# Mutating a minibinder against a 4'-phosphopantetheinyl transferase

The target was a 4'-phosphopantetheinyl transferase from Paenibacillus.

Target sequence: MLRIYAVNISEGLDKFKFDRLFNQLSSVKQTQIRRMLKYEDRVRSSVGEALVKHAIGKTTGMPHHEIRFVTNEYGKPQLADSNVVHFNIAHSGEWIVCATDLNPVGVDIEKIHSVDLQMARHFFSEAEFKQLTALPEAQHLTYFFDIWTLKESYIKADGRGLSLSLNSFSIIKKDVDIHLVAEEETRKFRFKQYDIDPAYKLSLCAVADEFPDQVIQIDVDMLDT

Starting binder: MTVNELADELAEKMLNAKSIEEYFAVVEEVRESEELRRAMRIVIKGDPDAKDRLRGLGFSDDAIDFLNAVLFLYEQYMGDGIEEFFA

Here is the predicted structure of the unmutated complex.
């Protein structure tokens, strides 16, 4: 059962709320977070871990204290008993998102910001770059982040990270119709984009027949222990 | 080799990177070149005239595009600390 969750932290997180979430984390995670230089990074990491535990708890019924993580050989976090559920997390700006499914899943969110679009030829496939440059200039930036978040969602669902070359596959997007062109991919990955905030692009990649219609938005105060 | 020839070589290495380690090796080579590192500081600062300033310093458009790609991918995969890394 494919699900996607989001938390917005635009209102910030006061010290009391941060301490509450932080103190519920494992000692290993707390040590990692204490080493972060910026308070904003500590907040994102703490909320992100809480969101993942919330999502897994909703899917599996596991108590939050029994949810433990390991890292695969490519650096992707997964459950210690990963055959139960797959998850993936992403954050950008004020948003943190988590997707869960019984099959591999990837999610990416990016705040739209000014970039030099010619840089994309260094990591988009030729087909993707040609599609980008063929559009009217007013659409270049939004299309760049459409393709980037779709590419990232696939890479994260695959689980090999950058071991999967960015230009070895193509995302073909025609309006809402999105499909993957990849020679060695036998899984039937599908894509959906969600419009949760006009300043962002949010893309989901999964092996699923049905995608949720909406993102489940969670108030940071509703994140469980 | 000229700085633009180095940038072209590193751009090809980045395009062909098959692991995060190979990507980071390219980023380290950018950092190790004093000319590319200084150019990265201009790219990171992001003033509206950055591209024109880099052209004035002799960087090709291909090299500038590569350095912007380095910035974008660094922010995607390394997070914060880019200013200190290229200081």
């Amino acid at each position: 059962m494919l699900r996607i969750y989001a938390v917005n932290i635009s209102e910030g997180l006061d010290k009391f709320k941060f301490d509450r979430l932080f103190n519920q984390l494992s000692s290993v995670k707390q040590t990692q977070i204490r080493r972060m230089l910026k308070y904003e990074d500590r907040v994102r990491s703490s909320v992100g871990e809480a969101l993942v535990k919330h999502a897994i708890g909703k899917t599996t019924g596991m108590p939050h204290h029994e949810i433990r993580f390991v890292t695969n050989e490519y650096g992707k976090p997964q459950l210690a008993d990963s055959n139960v559920v797959h998850f993936n997390i992403a954050h950008s700006g004020e948003w943190i998102v988590c997707a869960t499914d019984l099959n591999p899943v990837g999610v990416d969110i990016e705040k739209i910001h000014s970039v030099d679009l010619q840089m994309a030829r260094h990591f988009f496939s030729e087909a993707e770059f040609k599609q980008l440059t063929a559009l009217p200039e007013a659409q270049h930036l939004t299309y760049f982040f459409d393709i980037w978040t779709l590419k990232e969602s696939y890479i994260k669902a695959d689980g090999r990270g950058l071991s999967l070359s960015l230009n070895s596959f193509s995302i073909i997007k025609k309006d809402v119709d999105i499909h993957l062109v990849a020679e060695e991919e036998t899984r039937k990955f599908r894509f959906k984009q969600y419009d949760i905030d006009p300043a962002y692009k949010l893309s989901l990649c999964a092996v699923a027949d049905e995608f949720p219609d909406q993102v489940i938005q969670i108030d940071v105060d509703m994140l469980d222990t | 080799m000229t700085v633009n020839e180095l940038a072209d070589e590193l751009a090809e290495k980045m395009l062909n990177a098959k692991s995060i380690e190979e990507y980071f090796a390219v980023v380290e080579e950018v950092r190790e070149s004093e000319e590319l590192r200084r150019a990265m500081r201009i790219v990171i600062k992001g003033d509206p005239d950055a591209k024109d300033r880099l052209r004035g310093l002799g960087f090709s458009d291909d090299a500038i595009d590569f350095l912007n790609a380095v910035l974008f991918l660094y922010e995607q995969y390394m997070g914060d600390g880019i200013e200190e890394f290229f200081a």

The structures and binding effects described here, however plausible, were predicted rather than measured.

## Helix 5 of the binder

The first variant, Y77N, replaced a tyrosine that lay against the target's Glu152 and hydrogen-bonded to it. Predicted binding was much weaker than for the starting design. No reliable bound structure emerged, but asparagine was probably too short to supply either the ring's packing or its distant hydrogen bond.

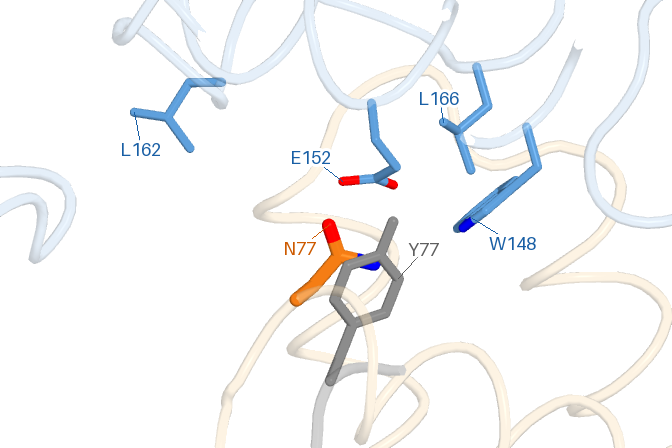
Y77N near target Trp148, Glu152, Leu162 and Leu166, with the old side chain gray, the new one orange and target residues blue. The close-ups each come from a single predicted structure, whose polar contacts are dashed; only those that persist from model to model count as bonds in the text.

A69T enlarged an alanine resting on the target's His122 and Phe123. Predicted affinity was far lower, and the complex could not be modelled with confidence. Threonine's branched side chain likely crowded this spot, and it also suits a helix less well.

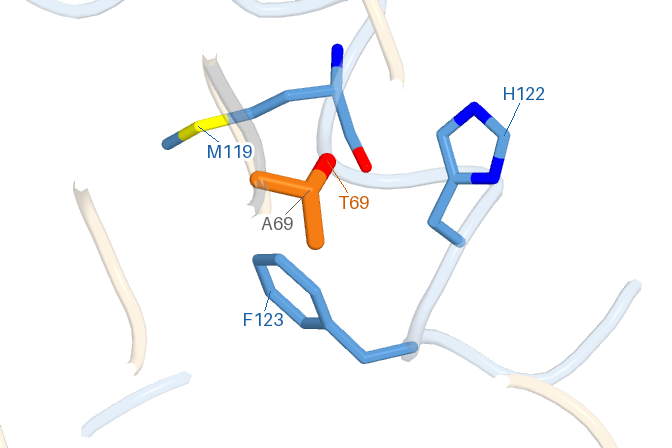
A69T overlaid on the earlier pose, with target Met119, His122 and Phe123.

Q76R changed a glutamine that hydrogen-bonded to the target's Glu110 and Trp148 while leaning on the tryptophan. The mutation was predicted to be neutral. Arginine stayed against Trp148, formed a salt bridge with Glu110 and hydrogen-bonded to target His113, and binder Phe66 gained a backbone hydrogen bond to target His122. The new bonds may simply have offset those given up.

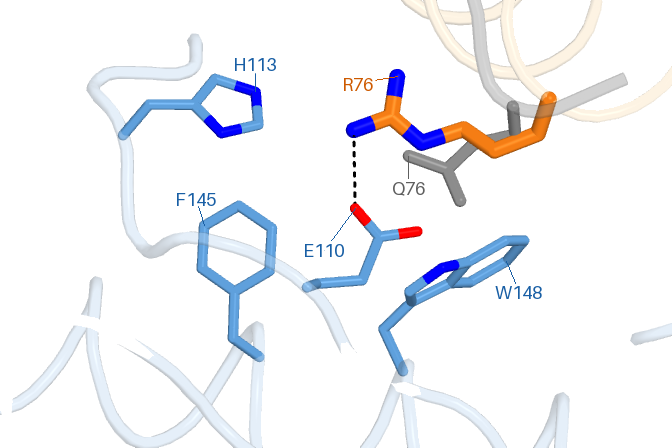
Q76R among target Glu110, His113, Phe145 and Trp148.

Q76F put an aromatic ring in place of the same hydrogen-bonding glutamine, and predicted binding was weaker. Phenylalanine touched the target's Asp108, Glu110, Trp148 and Glu152 but made no hydrogen bonds. Covering acidic groups without offering them a polar partner was probably costly.

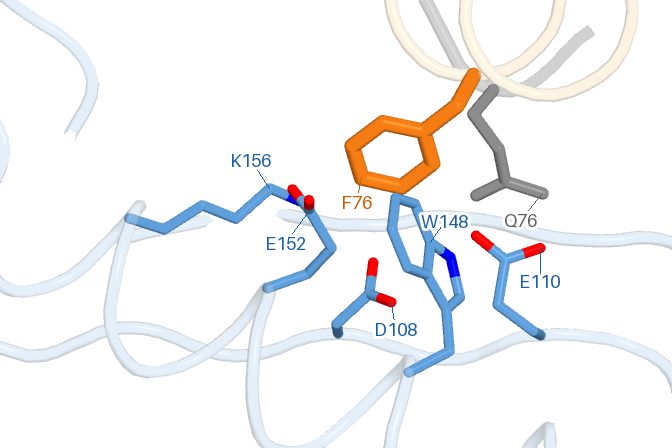
Q76F among target Asp108, Glu110, Trp148, Glu152 and Lys156.

## Around the target's Leu162 and His122

S19D altered a binder loop serine whose backbone hydrogen-bonded to that of target Leu162. Predicted affinity was essentially unchanged. Aspartate kept the bond, as might be expected for a contact that did not involve the side chain.

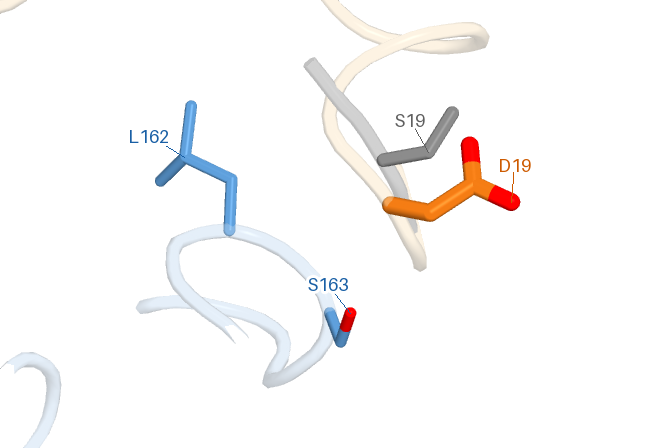
S19D beside target Leu162 and Ser163.

Y23I+D65L changed two binder residues: Tyr23, which had no consistent target contact, and Asp65, which touched target Gln118 and sat near the like-charged Asp116. The pair was predicted to be deleterious. Ile23 found no steady partner either, whereas Leu65 lay against the target's Asp116, Gln118, Met119 and His122. Binder Gln76 also reached target Glu152, and binder Glu83 paired with target Lys38. Leucine may have suited its largely polar surroundings poorly, but the two mutations could not be judged separately.

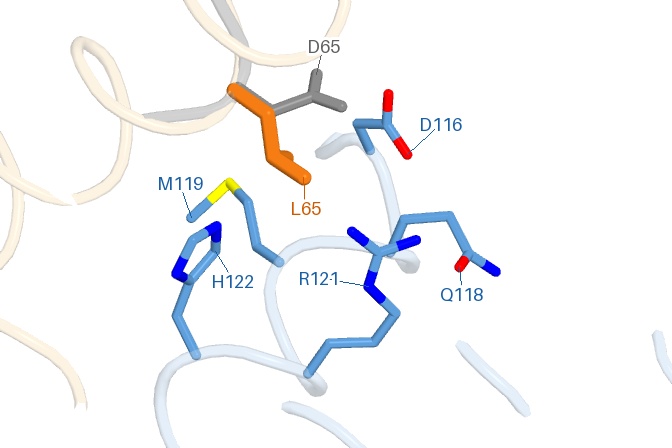
D65L with the old binder overlaid on the new pose, near target Asp116, Gln118, Met119, Arg121 and His122.

A69P returned to the alanine on the target's His122 and Phe123. Predicted binding was weaker. Proline touched target Met119 and His122 but left Phe123. Binder Ile20 and Glu21 gained backbone hydrogen bonds to target Leu162, while binder Lys51 lost its salt bridge to target Asp116. Like threonine, proline probably disturbed a closely fitted stretch of helix.

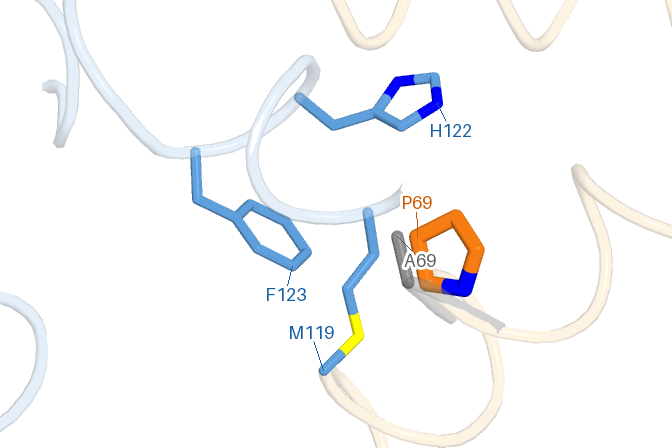
A69P beside target Met119, His122 and Phe123.

K18T replaced a loop lysine that only grazed the target's Leu162 and Ser163. It was predicted to be strongly deleterious, and no trustworthy pose was found. Such faint contacts did not explain the loss, though threonine might have changed the loop's shape.

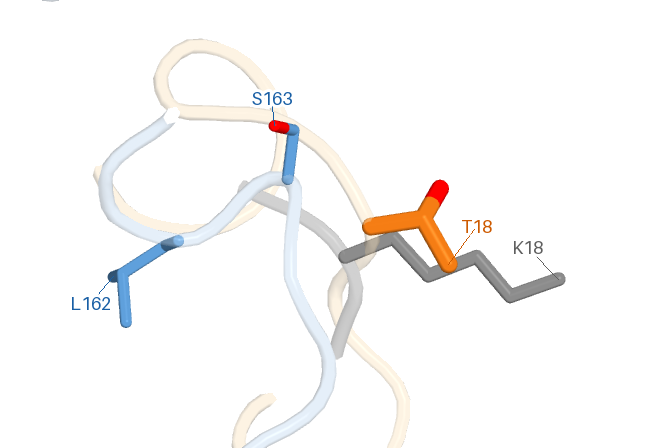
K18T near target Leu162 and Ser163.

M14F exchanged a helix 1 methionine that rested on target His122. Predicted affinity was higher, and this variant replaced the starting binder as the best design so far. Phenylalanine contacted both His122 and its neighbor Phe123. In addition, binder Ile20 gained a backbone hydrogen bond to target Leu162, and binder Phe66 settled against His122. A rigid ring likely fitted this aromatic patch better than flexible methionine.

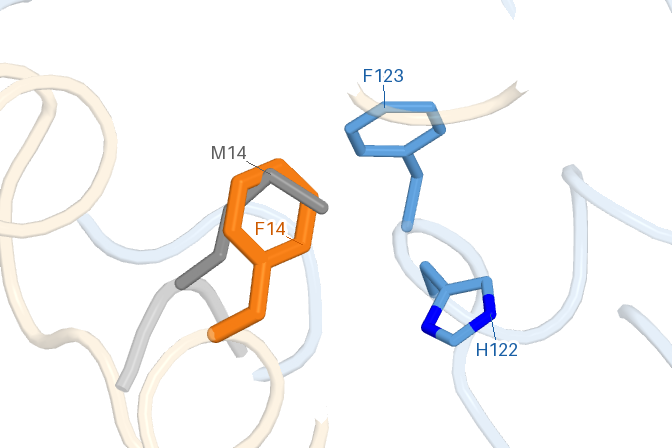
M14F beside target His122 and Phe123.

## The aromatic contacts

Built on the M14F design, F14W+F72H changed the new ring on target His122 and Phe123 along with binder Phe72, which nestled among the target's Val115, Met119, Phe123, Phe144, Phe145 and Trp148. Predicted binding was far weaker, with no dependable structure to inspect. Polar histidine was probably ill suited to that hydrophobic pocket, although an oversized tryptophan could also have been responsible.

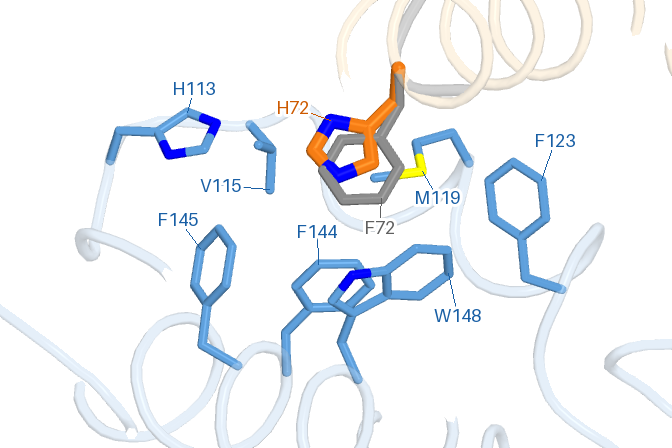
F72H overlaid on the earlier pose, with target residues including Val115, Met119, Phe123, Phe144, Phe145 and Trp148.

Q76R was then tried in the M14F design, where the glutamine touched and hydrogen-bonded to target Trp148 alone. This time predicted affinity was lower. Arginine made the same contacts as before with the target's Glu110, His113 and Trp148, so these did not explain the difference. The mutation's effect apparently depended on the rest of the binder.

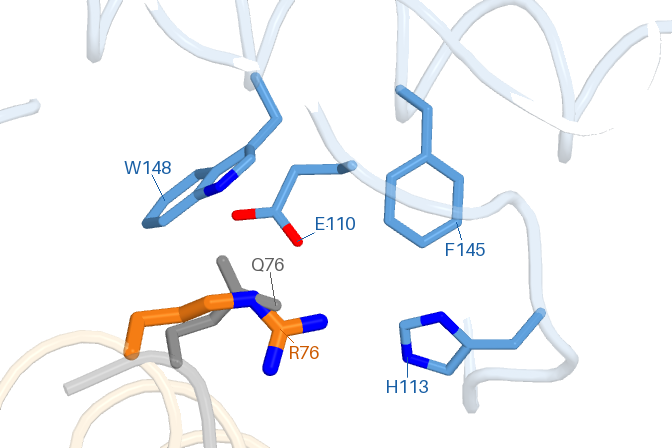
Q76R in the M14F design, with target Glu110, His113, Phe145 and Trp148.

F66Y added a hydroxyl to a helix 5 ring lying on target His122, a change predicted to be deleterious. Tyrosine kept that contact without gaining a hydrogen bond to the target. Its hydroxyl may have been partly shielded from water with nothing in return.

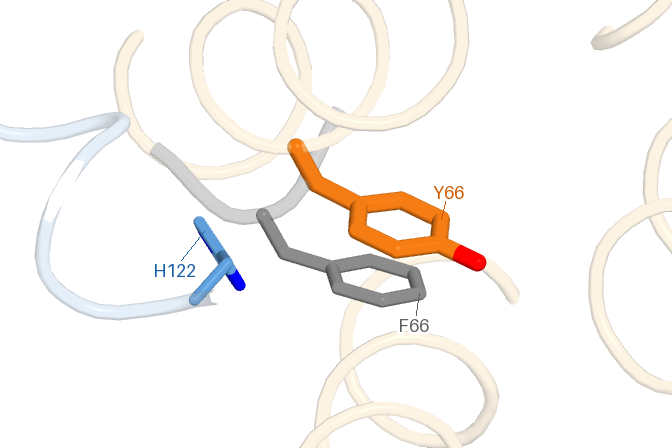
F66Y beside target His122.

## Helix 2 and the polar positions of helix 5

Y23Q replaced a helix 2 tyrosine that, in the M14F design, leaned on target Leu166 and hydrogen-bonded to its backbone. Predicted binding was stronger, and the mutation was carried forward with M14F. Glutamine merely brushed the target's His122 and Leu166. However, binder Ile20 now touched Leu166 and formed a backbone hydrogen bond with target Leu164, while binder Glu21 formed one with target Leu162. Removing the bulky ring may have let the two backbones draw together. The earlier isoleucine had removed it too, but alongside D65L and without M14F, which prevented a direct comparison.

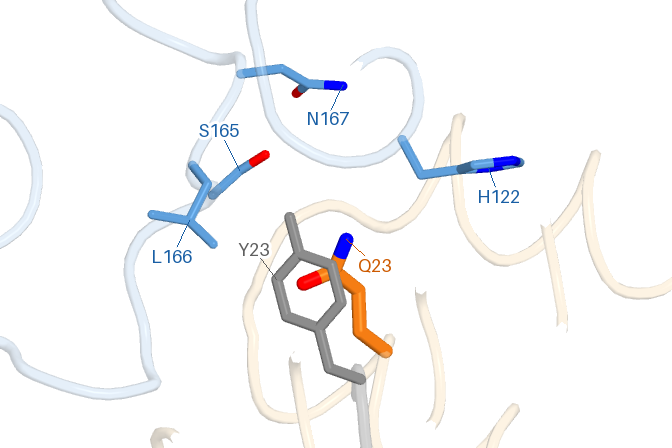
Y23Q near target His122, Ser165, Leu166 and Asn167.

D65S+G81D came next. Binder Asp65 touched target Gln118 and formed a salt bridge with target Arg121, but remained close to the target's negative Asp116; Gly81, in a binder loop, had no lasting contact. Predicted affinity was higher, and both mutations joined the best design so far. Ser65 stayed against Gln118 and hydrogen-bonded to its backbone and to target His122, while binder Phe24 gained contact with target Leu162. Asp81 found no regular partner. Trading charge repulsion for short hydrogen bonds was a plausible cause, although serine was never tested alone.

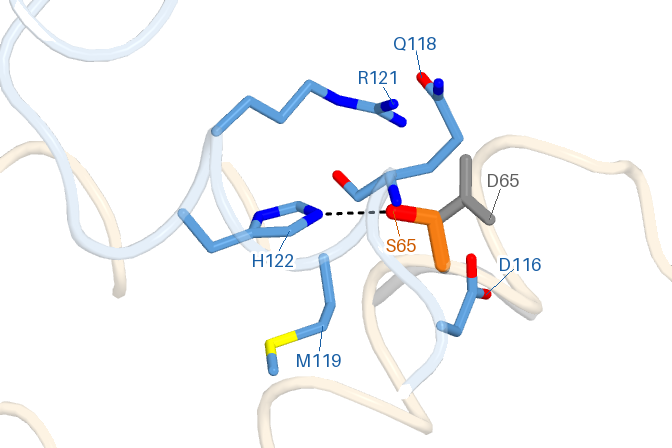
D65S among target Asp116, Gln118, Met119, Arg121 and His122.

In this design, Q76K replaced a glutamine that rested on target Trp148 and hydrogen-bonded to both it and Glu110. Predicted binding was about the same, so glutamine stayed. Lysine formed salt bridges with the target's Asp108 and Glu110 and touched Trp148 and Glu152, while binder Tyr77 lost contact with Trp148. As with arginine, charge pairing seemed to offer no net advantage over glutamine's hydrogen bonds.

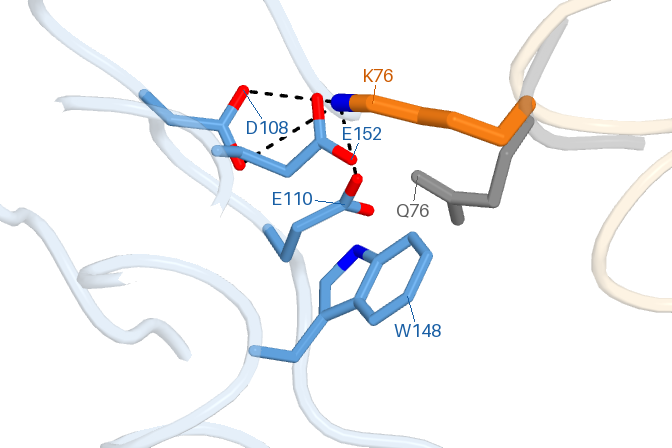
Q76K among target Asp108, Glu110, Trp148 and Glu152.

## The whole interface

The best design overall was M14F+Y23Q+D65S+G81D, with a confidently modelled interface and much stronger predicted binding than the starting binder.

Final binder: MTVNELADELAEKFLNAKSIEEQFAVVEEVRESEELRRAMRIVIKGDPDAKDRLRGLGFSDDAISFLNAVLFLYEQYMGDDIEEFFA

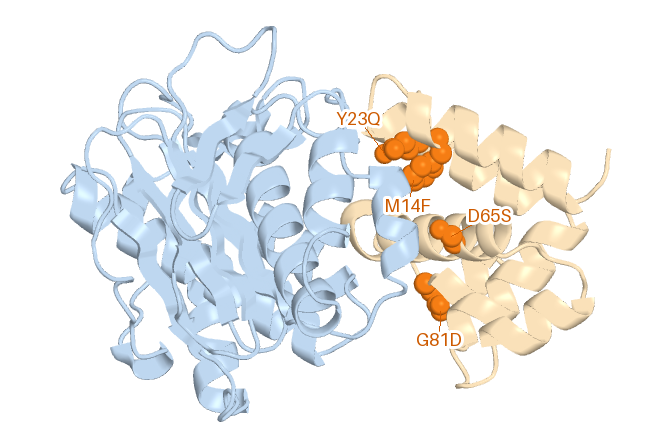
The final complex, with the target pale blue, the binder pale orange and the mutated side chains as orange spheres.

The predictions favored a binder with a closely fitted nonpolar center: Phe72 in the target's hydrophobic pocket, Phe14 and a small Ala69 against target His122 and Phe123, and Phe66 on His122. Beside that center, they favored polar groups with suitable reach, namely binder Tyr77 for target Glu152, and binder Gln76 for target Glu110 and Trp148, with lysine comparable there. The binder's small, uncharged Ser65 was favored near target Asp116, at least together with G81D. So was Gln23, which accompanied more backbone pairing of binder Ile20 and Glu21 with target Leu162 and Leu164.

The predictions disfavored threonine or proline at binder position 69, a short asparagine at 77, phenylalanine at 76, an added hydroxyl at 66 and threonine at 18, as well as the pairs F14W+F72H and Y23I+D65L. Arginine at 76 was neutral at best, so an added salt bridge did not by itself raise predicted affinity.